# An antibody Fv against an ArsR/SmtB family transcription factor

How does an antibody grip a surface that mixes exposed tryptophans and cysteines with arginines and acidic side chains? This site on an ArsR/SmtB family transcription factor from Micrococcales poses that problem. Every structure and binding outcome here is computed, and none is measured.

Target: MSAEELPIAQACIPTTVEAISIEAATEMSIVFKALTDPLRVRMLAAIASDSRGECCVCDLAELANVSQPTVSHHLRVLKDSGLVTSQRRATWVWYRLAPGREPTVSTLLTILNARPVPANARTSA

Starting design: VH: QVQLQQSGPGLVKPSQTLSLTCAISGDSVTSRYVIWNWIRQSPSRGLEWLGRIYYHSKWNNDYALSVKSRITINPDTSKNQFSLQLNSVTPEDTAVYYCARVSYKTRETESIWGQGTLVTVSS VL: DIQMTQSPSSLSASVGDRVTITCRASQTVEDVLAWYQQKPGKAPKLLIYAASNLKSGVPSRFSGSGSGTDFTLTISSLQPEDFATYYCQQDFNGSTFGQGTKVEIK

Predicted starting complex, target first:
């Protein structure tokens, strides 16, 4: 005698959209990992909002009141995530948003700006 | 518009010091991401970079190895100028000397040169 | 200092010719390389910056390529106003010019 069918919670089945591919999920994960450090969030925001559309390593170090090696490390993490690119010009290294990433960065920064950011938090390392 | 105006004597005797001045209009010698260069040109050597100065938190300089023991480049912020001094000159230092501004403020490099000054080193 | 070797030292060409000038660095300069054009009695004029970027106002027949140690300036179809001397310059560590390439009428 089979047991009567018990009510079983239905498995999670997408109804209106396809499941996110492993490739898309991996790309999203890499981007979010790059932004798990408050200094990297601040530097990305500074690059995105700069009137020239780019920032020099030395200027970011002055703004954040941290050493240039520290800034360079964090900018490399942002670069490896595909969010920014760099260019050397003589003695200066400049960072800007990677081509085609401007909408992604704008969306991320909009989410982050949904809560007020205290002025002193922007200057702390 | 930025312009560079050179001045200085065109004749220098061997063993003396060559001195040239580059006056800047339309920009400041302390302008950020701008490099101030001296370059010379002769028929035998073509273009030869001599050195540069720039202000970024402090004054910075670099000199070509071939002249490093004899060259000094100085800013004069009150006159908005920069100068070249090359000690112990020989006839091989005879050349047209240029000052040049190279700006890296944007992705597009800007390069502006002075009018050039022929300096002849002879007795 | 980084040595910059241009080749050839001079060349003769006709209007419409494709011209190629090379520049080799003794060690890597990444892409921190410029190309200048100089006509007699005038200061050099910047054509190409960062190895491959064309300055505003420079005709599209000029192009630059390369990175590291080997660089090329190409003029796809030589025009009468292109007869000049061309120099490469690195700004990676200090600065160094190549010896120049004179492009003459054949």

H: and L: mark the binder's heavy and light chains; residues without a prefix are the target's. Numbering is sequential along each chain. Each mutant is built on the best design so far and compared with it.

## Mutant 1

Problem: H:Y33 in CDR-H1 lies against C56, W92 and W94 and hydrogen-bonds to D59. H:R107 in CDR-H3 crowds the like-charged R89 and R96. Good or bad for predicted binding: H:Y33->H with H:R107->H?

Solution: Bad. H:H107 drops the arginine contacts and makes a backbone hydrogen bond with E54, but H:H33 loses W92. The lost aromatic packing may outweigh any electrostatic relief.

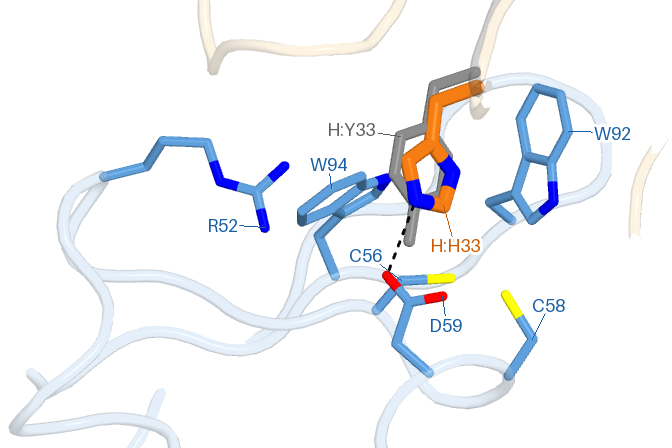
H:Y33->H near D59, W92 and W94, with the old side chain gray, the new one orange and target residues blue. In every panel, a dashed line is a polar contact in that particular model; only those that persist from model to model count as bonds in the text.

## Mutant 2

Problem: From the same starting contacts, does H:Y33->F with H:R107->P hurt predicted binding?

Solution: No, it helps, and both mutations carry forward. H:F33 gives up the D59 bond but adds C58 to its nonpolar contacts. H:P107 rests against E54 and R89 and makes a backbone hydrogen bond with Q87. Better packing and less charge repulsion could both contribute.

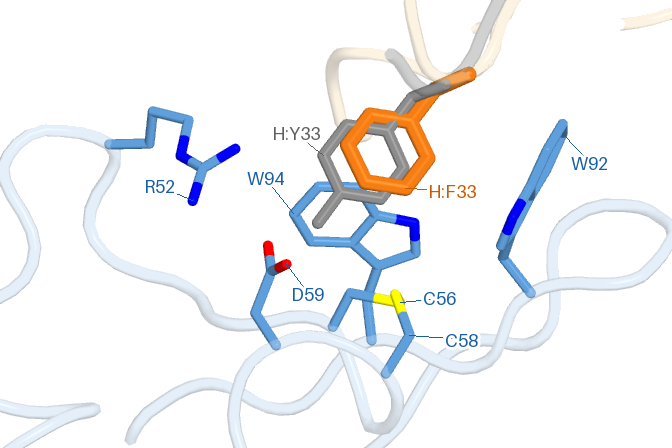
H:Y33->F near C56, C58, W92 and W94.

## Mutant 3

Problem: H:Y104 in CDR-H3 covers R89, A90 and W92, with a backbone hydrogen bond to R89. L:D91 in CDR-L3 grazes A90. Is the H:Y104->R, L:D91->G mutant predicted to bind worse?

Solution: Yes, far worse, and it cannot be placed reliably on the target. An arginine beside R89 may be repelled, while glycine may loosen CDR-L3.

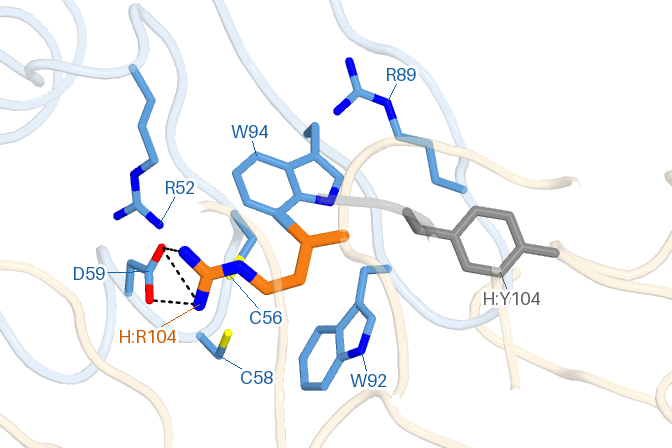
H:Y104->R near R89, W92 and W94.

## Mutant 4

Problem: H:F33 contacts both cysteines and both tryptophans, while H:V34 only brushes W92. Should H:F33->Y with H:V34->L be avoided?

Solution: Yes, predicted binding drops. Tyrosine regains the D59 bond and loses C58; leucine remains peripheral. That trade may be unfavorable, or the larger leucine may disturb the loop's support.

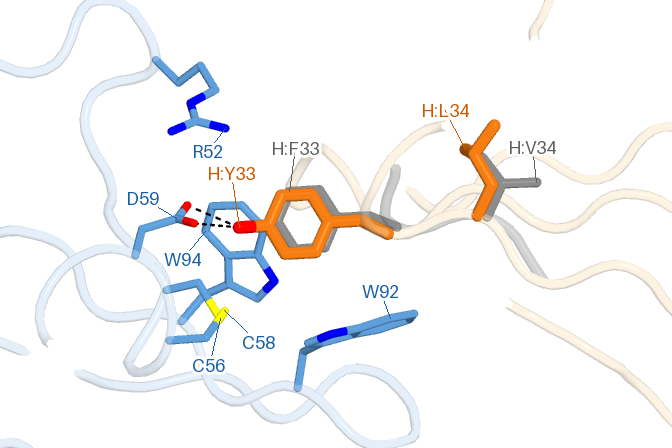
H:F33->Y and H:V34->L near C58, D59 and W92.

## Mutant 5

Problem: H:F33 still fills that patch, and L:A50 in CDR-L2 hardly reaches Q87. Good or bad for predicted binding: H:F33->L with L:A50->V?

Solution: Very bad. Valine settles against Q87, but leucine loses C58, and the backbone bonds from H:Y104 and H:T106 to R89 disappear. New polar contacts elsewhere suggest a shifted, poorer fit.

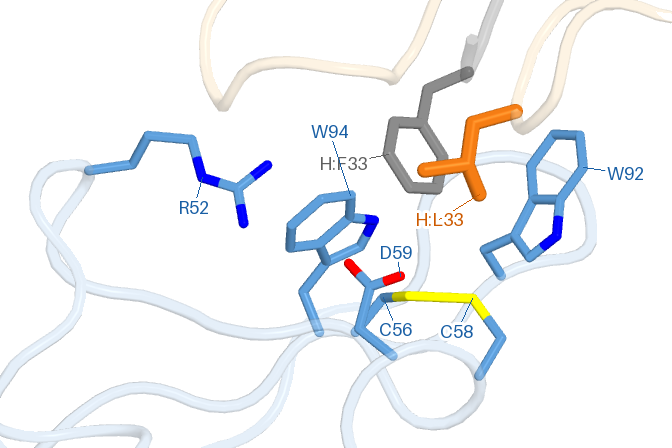
H:F33->L near C58, W92 and W94.

## Mutant 6

Problem: Beside H:F33, H:H56 in CDR-H2 touches C58 and W92 and hydrogen-bonds to W92. Does H:F33->L with H:H56->M hurt predicted binding?

Solution: Yes, badly. Methionine keeps the packing without the hydrogen bond, leucine loses both cysteines, and CDR-H3 loses backbone bonds to Q87 and R89. Both H:L33 mutants suggest that a flat ring helps seat the binder, though neither isolates it.

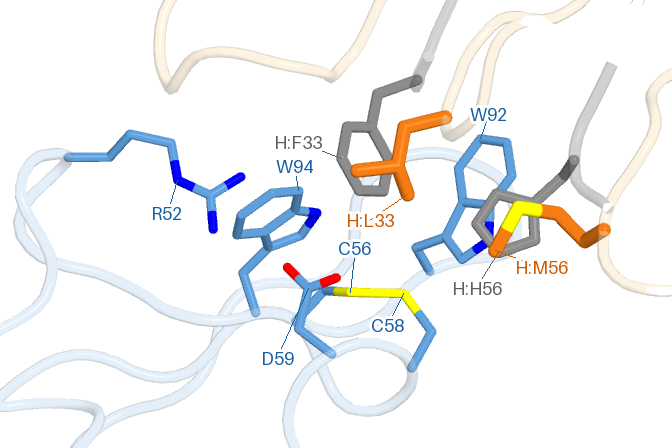
H:F33->L and H:H56->M near C56, C58 and W92.

## Mutant 7

Problem: H:K105 in CDR-H3 skims E54, R89 and W94, and L:D91 skims A90. Is the H:K105->S, L:D91->E mutant predicted to bind worse?

Solution: No, better, and it becomes the best design so far. Both contacts stay marginal, and H:R32 now approaches the like-charged R52, so the contacts do not explain the gain. Shedding positive charge near R89 may help.

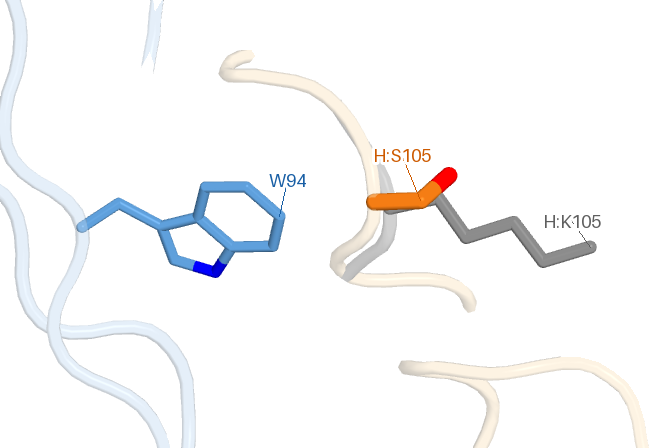
H:K105->S near W94.

## Mutant 8

Problem: H:Y54 in CDR-H2 leans on W92, as does H:Y104. Should H:Y54->Q with H:Y104->F be avoided?

Solution: Yes, predicted binding drops sharply. Both replacements keep their predecessors' contacts, although H:H56 slips off W92. The aromatic ring of H:Y54 or the hydroxyl of H:Y104 may matter; this pair cannot tell us which.

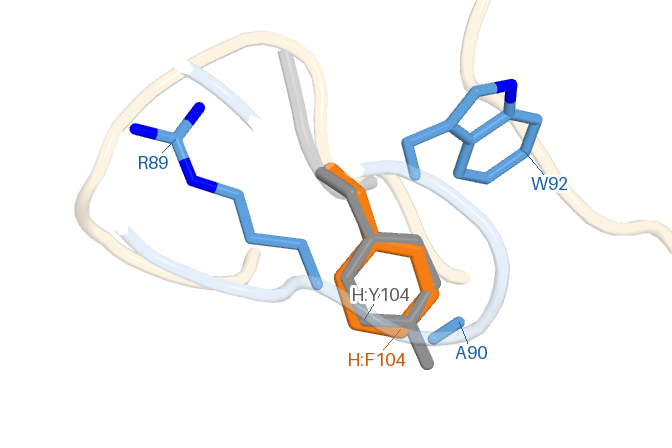
H:Y104->F near R89, A90 and W92.

## Mutant 9

Problem: H:I35 in CDR-H1 touches W92, and H:T106 makes a backbone hydrogen bond with R89. Good or bad for predicted binding: H:I35->L with H:T106->Y?

Solution: Very bad. Leucine keeps W92, but tyrosine lies against R52 and the R89 bond is gone. The bulky ring may pull CDR-H3 away from the target's strand.

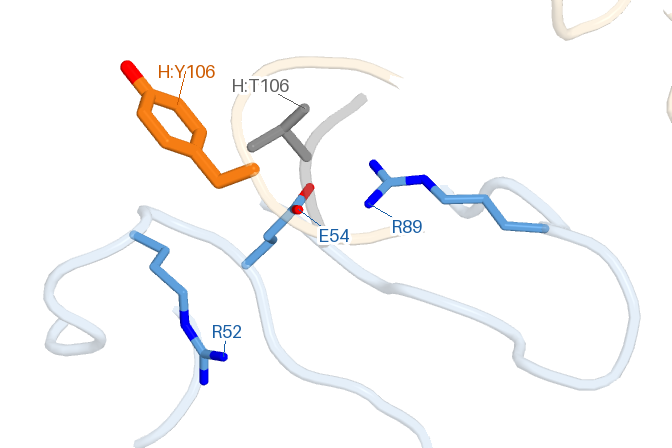
H:T106->Y near R52, E54 and R89.

## Mutant 10

Problem: H:Y104 and H:T106 both make backbone bonds with R89. Does H:Y104->A with H:T106->Y hurt predicted binding?

Solution: Yes, severely. Both bonds vanish, alanine loses A90, and H:Y106 turns to R52 and E54. H:P107 also leaves R89, again suggesting a displaced loop.

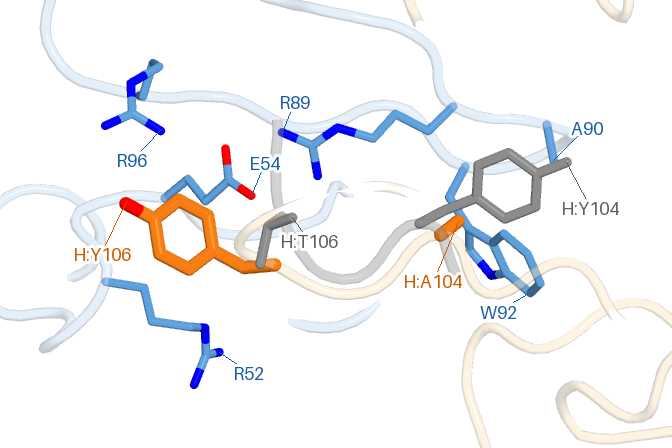
H:Y104->A and H:T106->Y near R52, E54, R89 and W92.

## Mutant 11

Problem: H:F33 spans the cysteines and tryptophans, while H:I35 meets only W92. Is the H:F33->Y, H:I35->M mutant predicted to bind worse?

Solution: No, about equally, and the best design so far stands. Tyrosine again trades C58 for D59, while methionine extends to A90 and T91. Its added packing may offset a cost of tyrosine.

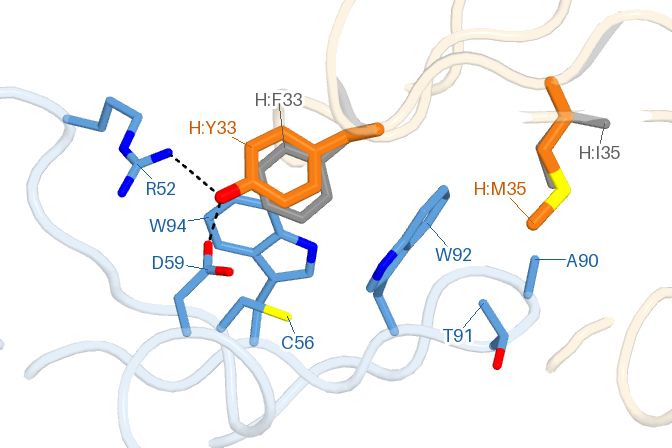
H:F33->Y and H:I35->M near D59, A90, T91 and W92.

## Mutant 12

Problem: H:P107 touches E54 and R89, with a backbone bond to Q87. L:F92 in CDR-L3 lies along R88 and makes a backbone bond with it. Should H:P107->Q with L:F92->Y be avoided?

Solution: Yes, predicted binding falls steeply. Tyrosine preserves the R88 contacts, but glutamine swaps proline's partners for R52, and H:Y104 loses its R89 bond. Proline's rigidity may help hold the loop in position.

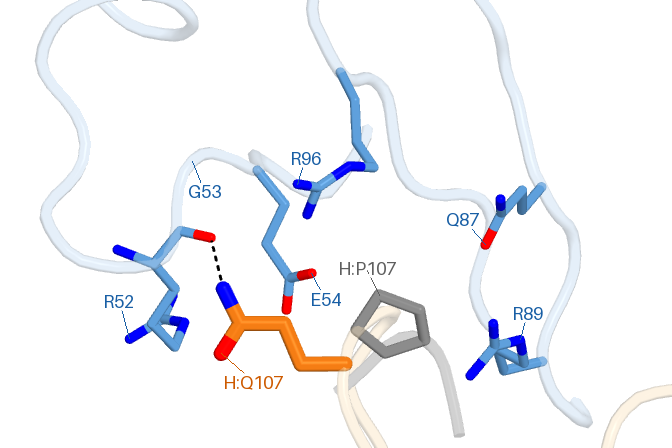
H:P107->Q near R52, E54, Q87 and R89.

## Mutant 13

Problem: H:Y54 rests on W92, and L:A50 sits at the fringe of Q87. Good or bad for predicted binding: H:Y54->I with L:A50->K?

Solution: Very bad. Isoleucine keeps W92, and lysine reaches Q87 and hydrogen-bonds to the R88 backbone. However, H:P107 loses its Q87 bond, and H:H56 leaves W92, as in mutant 8. The H:Y54 ring may organize CDR-H2, or lysine may crowd the strand.

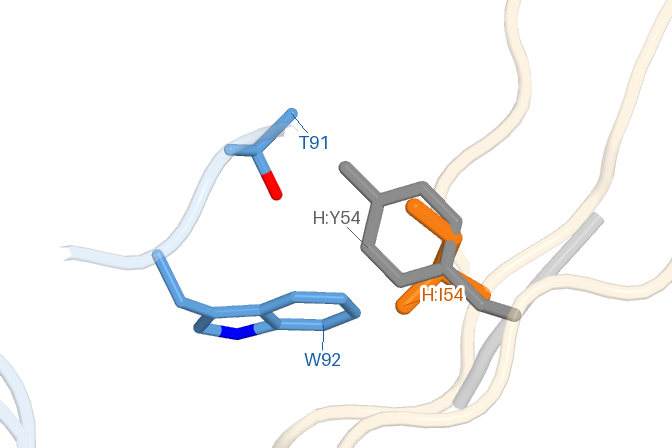
H:Y54->I near T91 and W92.

## Mutant 14

Problem: H:I35 contacts W92, while H:S103 in CDR-H3 has no lasting target contact. Does H:I35->M with H:S103->D hurt predicted binding?

Solution: No, it helps, and both are kept. Methionine adds A90, H:S105 settles against W94, and H:T109 meets R89. Aspartate makes no steady contact, but may shape the loop or complement the nearby arginines from a distance. Neither mutation can claim the gain alone.

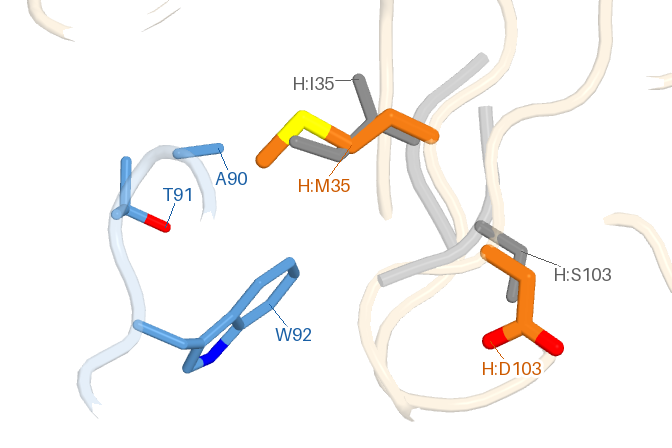
H:I35->M and H:S103->D near A90, T91 and W92.

## Mutant 15

Problem: H:Y104 still covers R89, A90 and W92, and now has backbone bonds with both R89 and W94. H:P107 contacts Q87 and R89. Is the H:Y104->G, H:P107->R mutant predicted to bind worse?

Solution: Yes, much worse. Their backbone bonds survive, but glycine offers no packing and arginine again crowds R96. Backbone bonding apparently cannot make up for the missing ring and renewed repulsion.

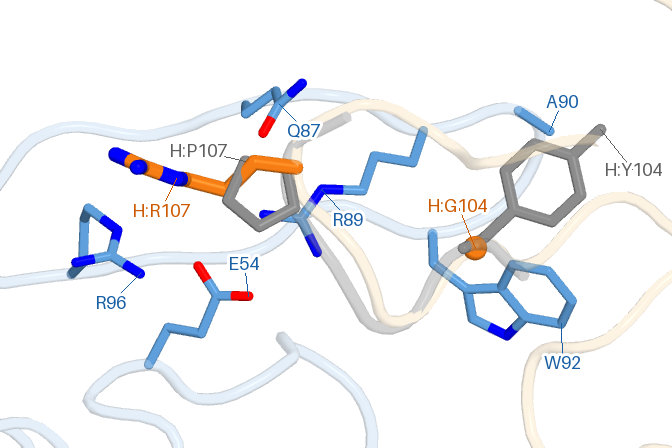
H:P107->R and H:Y104->G near R89, W92 and R96.

## Mutant 16

Problem: H:V34 just brushes W92, while L:F92 holds R88 through packing and a backbone bond. Should H:V34->Y with L:F92->N be avoided?

Solution: Yes, predicted binding is far poorer, and no trustworthy complex emerges. Asparagine may cover R88 poorly, or tyrosine may be too bulky for the base of CDR-H1.

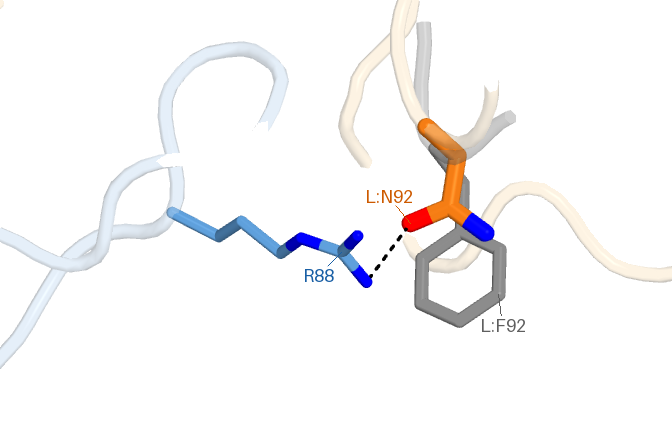
L:F92->N near R88.

## Mutant 17

Problem: H:Y104 spans R89, A90 and W92, and H:S105 touches W94. Good or bad for predicted binding: H:Y104->T with H:S105->E?

Solution: Very bad. Glutamate gains a salt bridge with R52 and a backbone bond with R89. Yet threonine retains only W92, and the backbone bonds at H:104, H:106 and H:107 disappear. The salt bridge probably cannot repay that disruption.

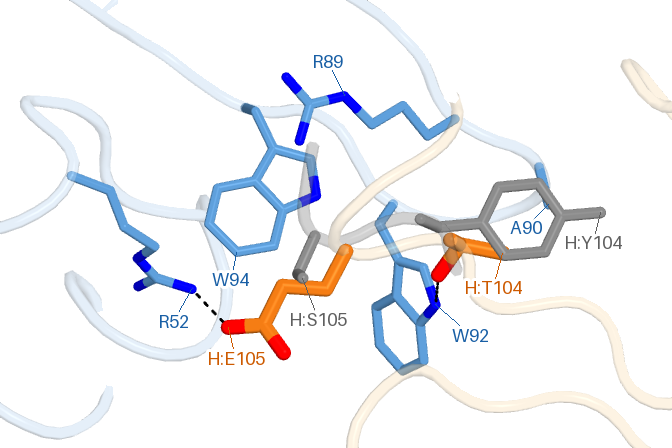
H:Y104->T and H:S105->E near R52, R89, W92 and W94.

## What this target wants

The best design overall is mutant 14, which has a confidently modelled interface and is predicted to bind far better than the start. It carries H:Y33->F, H:I35->M, H:S103->D, H:K105->S, H:R107->P and L:D91->E.

Final design: VH: QVQLQQSGPGLVKPSQTLSLTCAISGDSVTSRFVMWNWIRQSPSRGLEWLGRIYYHSKWNNDYALSVKSRITINPDTSKNQFSLQLNSVTPEDTAVYYCARVDYSTPETESIWGQGTLVTVSS VL: DIQMTQSPSSLSASVGDRVTITCRASQTVEDVLAWYQQKPGKAPKLLIYAASNLKSGVPSRFSGSGSGTDFTLTISSLQPEDFATYYCQQEFNGSTFGQGTKVEIK

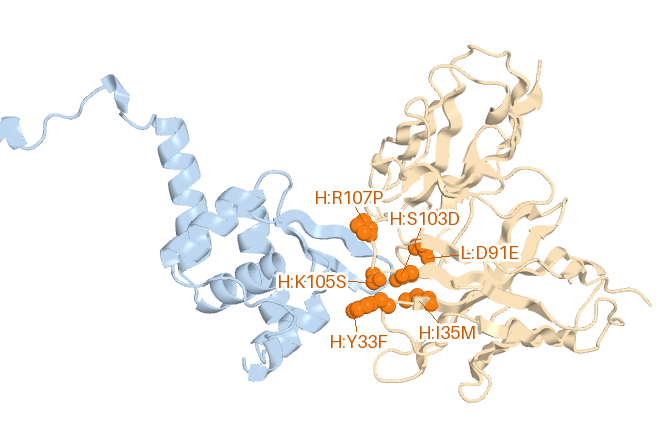
The final complex, with the target pale blue, the binder pale orange and side chains that differ from the start as orange spheres.

Because the mutations come in pairs, each preference is an inference. The predictions favor a largely aromatic enclosure for W92: phenylalanine at H:33, which also covers C56, C58 and W94, flexible methionine at H:35, tyrosine at H:54 and H:104, and histidine at H:56.

They also favor a CDR-H3 that follows the target's strands through backbone hydrogen bonds from H:Y104, H:T106 and H:P107, with a small serine at H:105. At the edges, L:F92 supplies a ring and a backbone bond for R88, and H:R32 forms a salt bridge with D59. Acidic residues at H:103 and L:91 accompany predicted gains despite little direct contact.

The predictions argue against positive charge facing R89 and R96, replacing H:Y104, leucine at H:33, and extra bulk at H:34, H:106 or L:50. Above all, they disfavor new contacts gained at the expense of packing around W92 or the backbone bonds to Q87 and R89.